Substitutions in a minibinder directed at a DNA adenine methylase

The target was the DNA adenine methylase of Desulfofundulus thermocisternus.

Target sequence: MYKTYHAQAKEESPRPPVKWAGGKSQLIPRFEQLFPKREYTLYVEPFVGGGAVFFHLLPPRAVLIDSNDELINFYLVVRDNLEALLQDLRRHENTAEYYYRIRALEPGQLTPVERASRFLYLNKTGYNGLWRVNSRGQHNVPFGRYKNPKIVDEPNFRLVSGALKRAEIICDDFSRVLDCADRGAFVYL

Starting binder sequence: MSSNDFFTEEEIKEIFEFVKELLKRKRRGLQIAVVINGKFIAAYITREDEDGNRVIEPKILEKEN

Computed backbone of the complex, before any changes:
Amino acid sequence: MYKTYHAQAKEESPRPPVKWAGGKSQLIPRFEQLFPKREYTLYVEPFVGGGAVFFHLLPPRAVLIDSNDELINFYLVVRDNLEALLQDLRRHENTAEYYYRIRALEPGQLTPVERASRFLYLNKTGYNGLWRVNSRGQHNVPFGRYKNPKIVDEPNFRLVSGALKRAEIICDDFSRVLDCADRGAFVYL
Amino acid sequence: MSSNDFFTEEEIKEIFEFVKELLKRKRRGLQIAVVINGKFIAAYITREDEDGNRVIEPKILEKEN
């Protein structure tokens, strides 16, 4: 639970669409006090992860980078093909048998929309929202056994999709920053 | 190197070597915040002073970190 003394969440501000390791959202108000205070024209985040800082700042221009190709595909699909994703998400079931069947699918044999749908489903119904793969790249998080998991928050996902329109979204190593950070950039590592 | 895991000592070293390279290449107008394993580590600003000399302004972390 976030500790918010005198602030209320903006009803039309996007929130991170996935749970991600590191739990940065609750620390962002403290981190923001330490950020450099000069104006910038480009925001660059080479380990975007769950995007908590990006969605908090909502910069008008961004480059979002992560080496996790399933995560990056998810962001691209939310940005570029949200309605197909929302349609595909309606098929999922909250049972152990269905979870392990979906987990066992080979991502390379799925369309980008199906991969994004599977990614989000596993994120919201898997234990503690973990994203973890074995050495062969196979997802290995057990079923979370939540009673009524909220897999998709459609109003939030529309806000997220809109926010992502301003971002270049890249699956690459963090060193890609050298190619895209220029005068006027703020890089959050 | 993945955003969904704690960085190892070797990965942290690689990140700091990269920050050095980034600061070396960008003469002015770059701002960096470095957050590793859930901790705010450092911030930097590159700029030019009134005489055109390159300046890197590291920010000191809060004592409680």

All structures and effects on binding described here came from computation, and none was measured.

The first variant, S3D+K39V, was predicted to bind worse than the starting design. In the binder's N-terminal loop, S3 had hydrogen-bonded to target W20, D66 and the backbone of G49 while resting against F47. Aspartate kept none of these contacts and lay against target R132, possibly because D66 repelled its negative charge. Binder K39 had only grazed target F31, and valine made no lasting contact. New hydrogen bonds from binder S2 and N4 evidently did not compensate, and the starting sequence remained the working design.

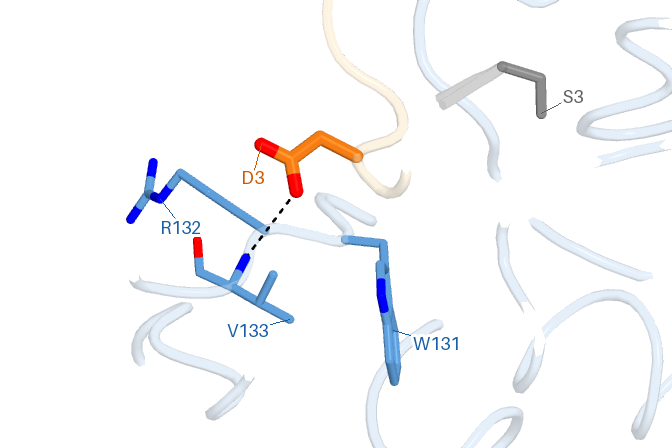
S3D near target W131, R132 and V133, with the old binder overlaid on the new pose, the old side chain gray, the new one orange and target residues blue. Throughout, dashed lines are the polar contacts of just the one model drawn; a bond that most other predictions lack is treated as absent in the text.

S3P+E21Q+R28K+L30V was expected to be a far weaker binder. It could not be placed reliably on the target, so its contacts were unknown. Proline lacks the hydroxyl of S3 and constrains the backbone, which may have disrupted the loop, but its effect could not be separated from those of the other three substitutions.

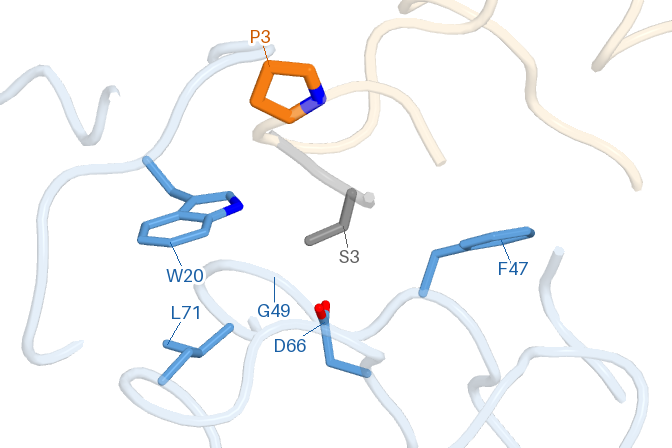
S3P, with the variant overlaid on the earlier pose beside target W20, F47, G49, D66 and L71.

A43V left predicted binding about the same and was not kept. Alanine and valine in this position of the binder's second strand both touched target P36, and an added contact between binder I32 and target L189 brought no evident benefit.

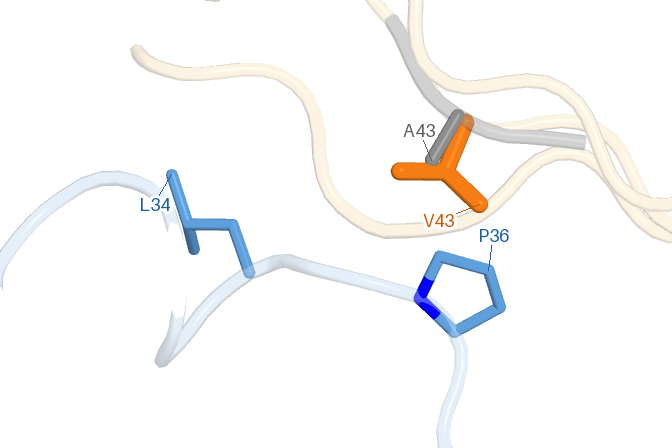
A43V beside target L34 and P36.

P58E was superior by the score and became the working design. Neither residue at this position in the binder's third strand had a lasting contact with the target, so the interface did not explain the gain. Proline lacks a backbone amide hydrogen and often fits poorly in strands, so replacing it may have helped the binder's own fold.

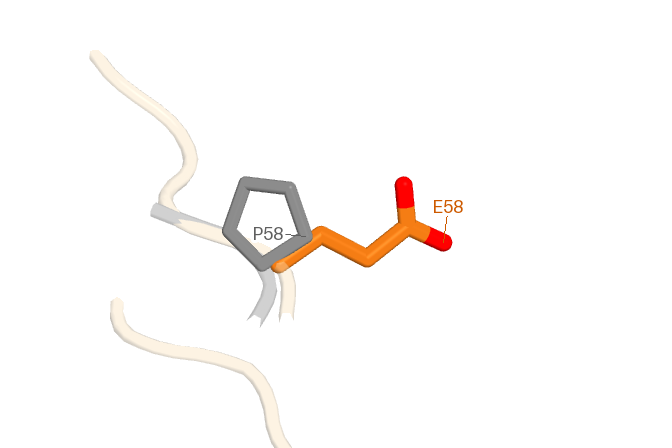
P58E, with no target residue near enough to be drawn.

L22F+Y44E was predicted to bind worse and was discarded. On the binder's helix, phenylalanine retained the contacts of L22 with target V177 and L178 and also reached A181, while position 44 stayed at the margin of target P36. Binder I32 gained a contact with target V187, but binder E21 and L61 parted from target L178 and L34, respectively. Either crowding by the ring or the loss of tyrosine from the second strand could have been responsible.

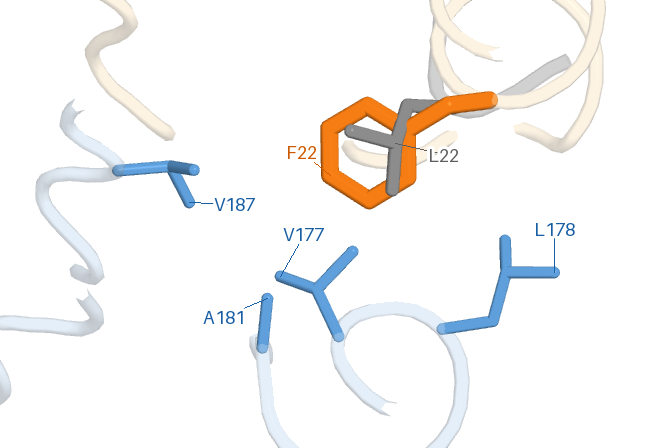
L22F among target V177, L178, A181 and V187.

With M1L+F18V, the design was expected to be a stronger binder, and both substitutions were carried forward. Leucine preserved methionine's contacts with target F47 and F174 and its backbone hydrogen bond to S67. On the helix, V18 still met target F174, S175 and L178, though no longer V177. Target F174 also exchanged binder E14 for I15 as a neighbor. The smaller valine may have allowed this more hydrophobic pairing, although neither substitution was examined alone.

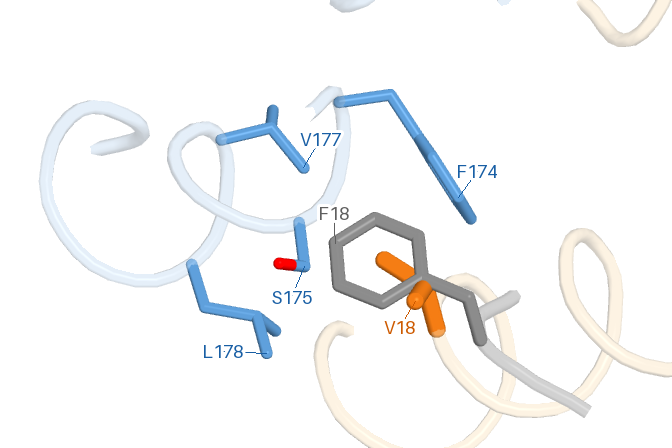
F18V beside target F174, S175, V177 and L178.

S3V+I15F was far inferior by the score. Valine, which has no hydroxyl, lost serine's hydrogen bonds to target W20 and D66 and moved from F47 to W131. Its neighbors let go as well, binder L1 losing target S67 and F174, and binder N4 losing target W20. Because F15 still touched target F47 and F174, as isoleucine had, the displaced loop seemed the likelier cause, though the larger ring may have contributed.

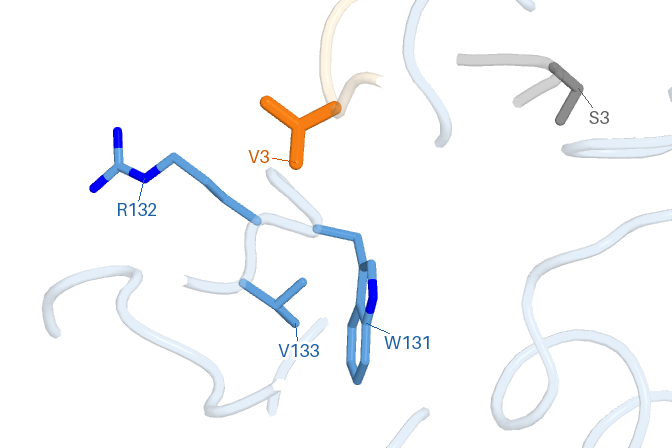
S3V near target W131, R132 and V133, with the old binder overlaid on the new pose.

L1V+F40L was expected to be a weaker binder than the working design. V1 had the same partners as leucine, target F47, F174 and S67. In contrast, binder F40 had spanned target F31, L34 and F35, of which L40 reached only L34. Binder A33, V35 and A43 also lost contacts in that region, suggesting that the cost lay in poorer coverage of this hydrophobic patch.

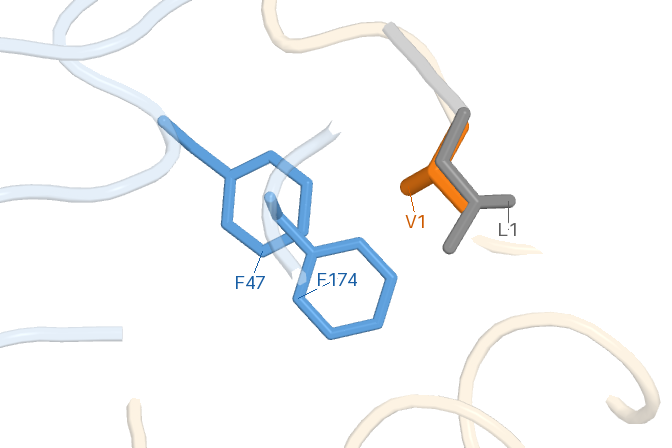
L1V beside target F47 and F174.

S3D, now made alone, was predicted to bind worse. Serine's contacts with target W20, D66 and F47 disappeared, aspartate found no stable partner, and binder L1 came away from target F47, S67 and F174. This variant isolated position 3 and supported the inference that its small, neutral hydroxyl group anchored the N-terminal loop.

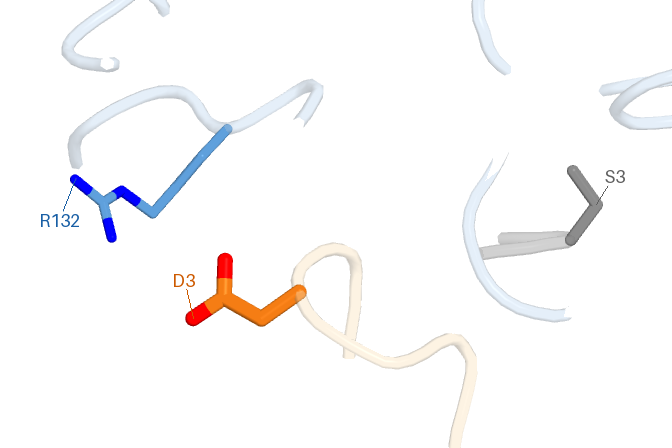
S3D near target R132, with the old binder overlaid on the new pose.

R27L+A33M was predicted to bind better and became the working design. In the binder's first strand, A33 had touched target F35 and F186. Methionine additionally reached target F31, L34 and Y188 while preserving the backbone hydrogen bonds to V187 and L189. Binder L27 traded arginine's salt bridge with target D182 for packing against A181 and D182. Binder Q31, F40 and A43 gave up some contacts, but the flexible methionine plausibly filled hydrophobic space that alanine had left open. The gain could be assigned only to the pair.

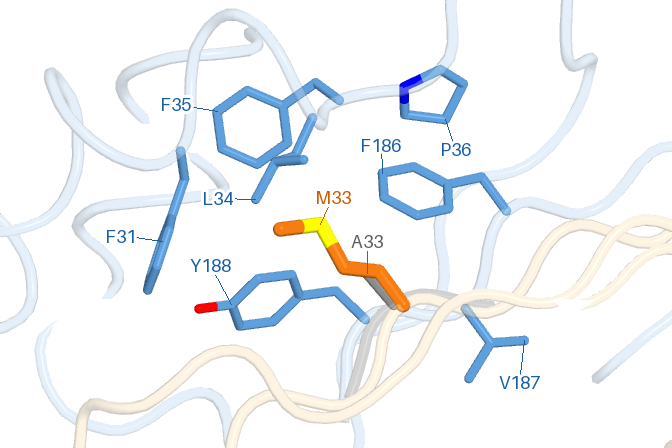
A33M among target F31, L34, F35, P36, F186, V187 and Y188.

By the score, I45K+E57D was level with the working design, which was retained. Binder I45 had rested against target R38 and E57 had brushed it, whereas neither replacement held a contact. Touching R38 therefore appeared to be worth little.

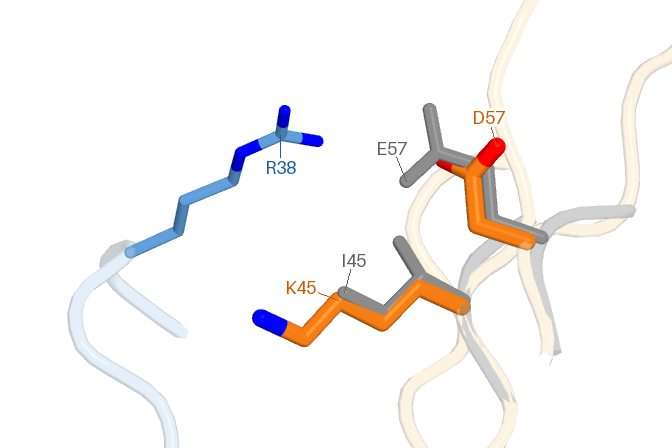
I45K and E57D near target R38.

E21V+V35W proved inferior by the score. Binder position 21 stayed against target L178. Tryptophan retained the contacts of V35 with target F31, Y188 and L189 and added K24 and L34, but binder M33 lost target F31 and binder L27 lost target A181. The bulky indole may have competed with methionine for a surface that was already covered.

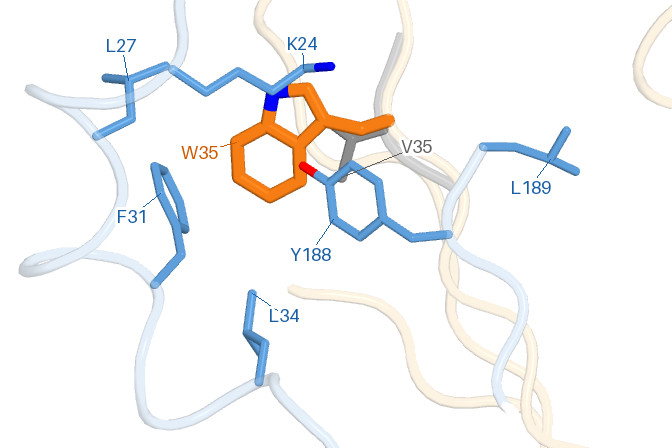
V35W among target K24, L27, F31, L34, Y188 and L189.

R25Q+R28D+R54I+L61A was expected to be a stronger binder, and all four substitutions entered the working design. Binder D28 formed a salt bridge with target R183 and kept the backbone hydrogen bond to G184. Q25 still hydrogen-bonded to the backbone of target L178, without arginine's packing, and positions 54 and 61 had no lasting contact before or after. Target R38 lost both its contact with binder I45 and its proximity to the like-charged binder R47. The charge reversal at position 28 offered the most direct explanation, although it was not isolated.

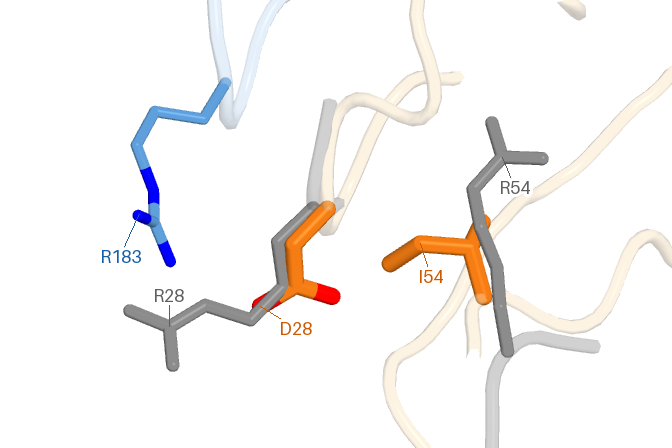
R28D and R54I, shown with target R183.

E21R+A43K was predicted to bind about as well as the working design and was not adopted. Arginine lay against target L178 just as glutamate had, suggesting that charge mattered little there. Binder K43 gained a hydrogen bond to the backbone of target L34, and binder F40 met target F31, without a net benefit.

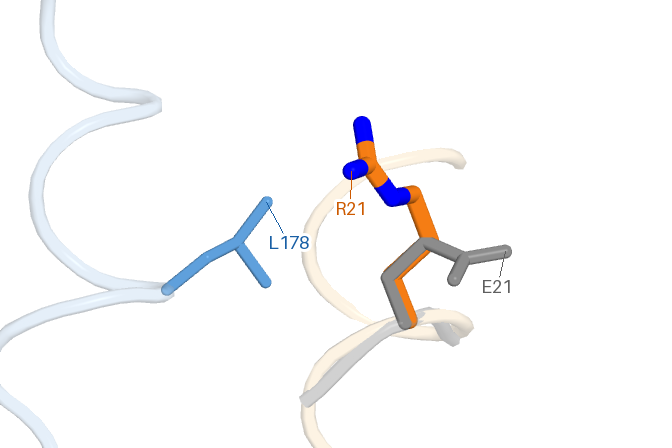
E21R beside target L178.

K59E made no appreciable difference to predicted binding and was set aside. Both lysine and glutamate in this third-strand position only skimmed target L34, an uncharged residue with little reason to prefer either.

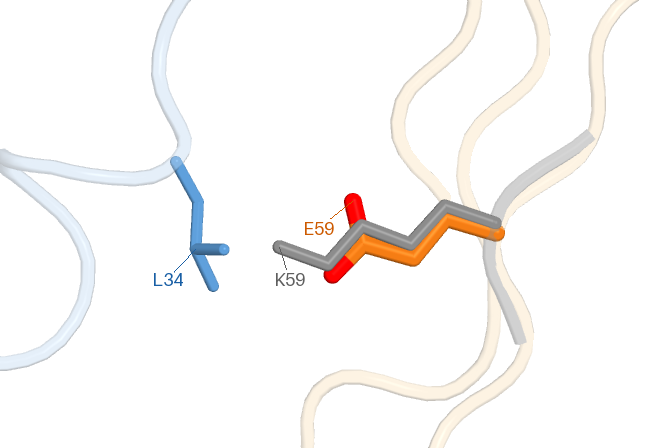
K59E near target L34.

K59L+K63A was comparable by the score, so the working design stood. Even a hydrophobic side chain at position 59 made only glancing contact with target L34, and position 63 stayed off the interface. Binder F40 again reached target F31, to no evident advantage.

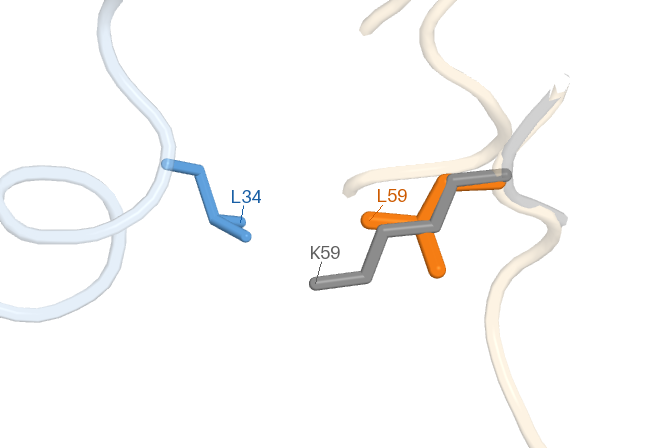
K59L near target L34.

N4M+Q25A+L30W+E57D was predicted to bind far worse. Binder N4 had lain against target W20 and hydrogen-bonded to the backbone of W131, whereas methionine merely grazed A21. Q25A removed the hydrogen bond to target L178. W30 extended leucine's contact with target A185 to A181 and V187, but binder L27 lost target D182 and binder D28 lost its backbone bond to target G184. Position 57 remained out of contact. Lost hydrogen bonds and crowding by tryptophan could both have contributed.

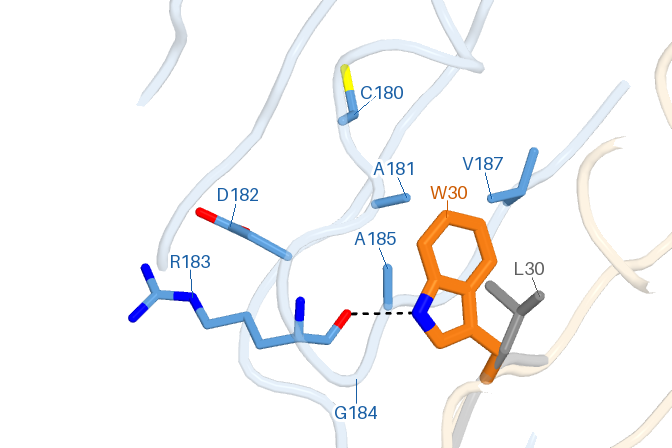
L30W beside target residues C180 through A185 and V187.

A43K+E64V was expected to be neither a stronger nor a weaker binder and was not kept. Where alanine had no stable contact, lysine again hydrogen-bonded to the backbone of target L34, while position 64 stayed clear of the target. The new bond may simply have replaced one to water.

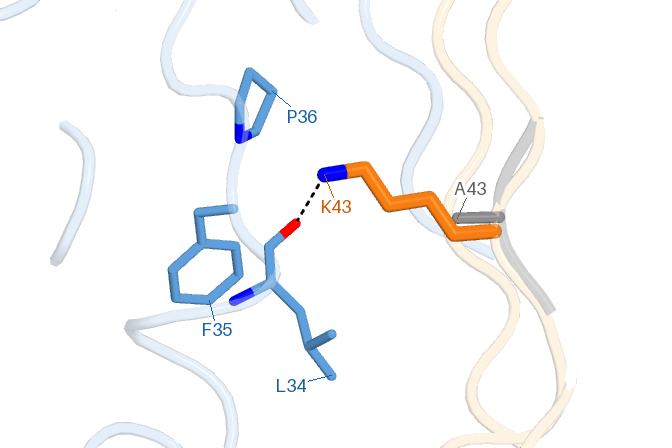
A43K beside target L34, F35 and P36.

The best design overall carried M1L+F18V+R25Q+R27L+R28D+A33M+R54I+P58E+L61A. It was predicted to bind far better than the starting design, and its interface was modelled with confidence.

Final binder sequence: LSSNDFFTEEEIKEIFEVVKELLKQKLDGLQIMVVINGKFIAAYITREDEDGNIVIEEKIAEKEN

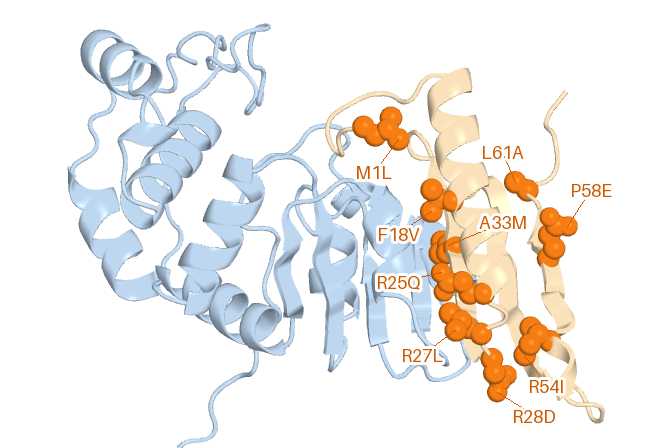
The whole final complex, with the target pale blue, the binder pale orange and the side chains that differ from the start as orange spheres.

Taken together, the predictions favored a binder whose first strand paired with the target's C-terminal strand, through backbone hydrogen bonds from binder Q31, M33 and V35 to target A185, V187 and L189. The adjoining hydrophobic patch of target F31, L34, F35, F186 and Y188 was best served by a long, flexible side chain at binder position 33, a compact one at 35 and an aromatic one at 40. On the helix, aliphatic residues at 15, 18 and 22 suited the surface around target F174 and L178. The favored designs also had a hydrogen-bond donor at 25, leucines at 27 and 30, and ultimately an acid at 28 facing target R183. Most of these preferences were inferred from combined substitutions.

The clearest preference was for serine at binder position 3, bonded to target W20 and D66 and flanked by a hydrophobic residue at 1 and asparagine at 4. Every variant that replaced this serine was predicted to bind worse. The predictions also disfavored proline at 58 and variants that placed large rings at 15, 22, 30 or 35, even when those rings touched more of the target. The substitutions tried at peripheral binder positions 43, 45 and 59 offered no predicted gain.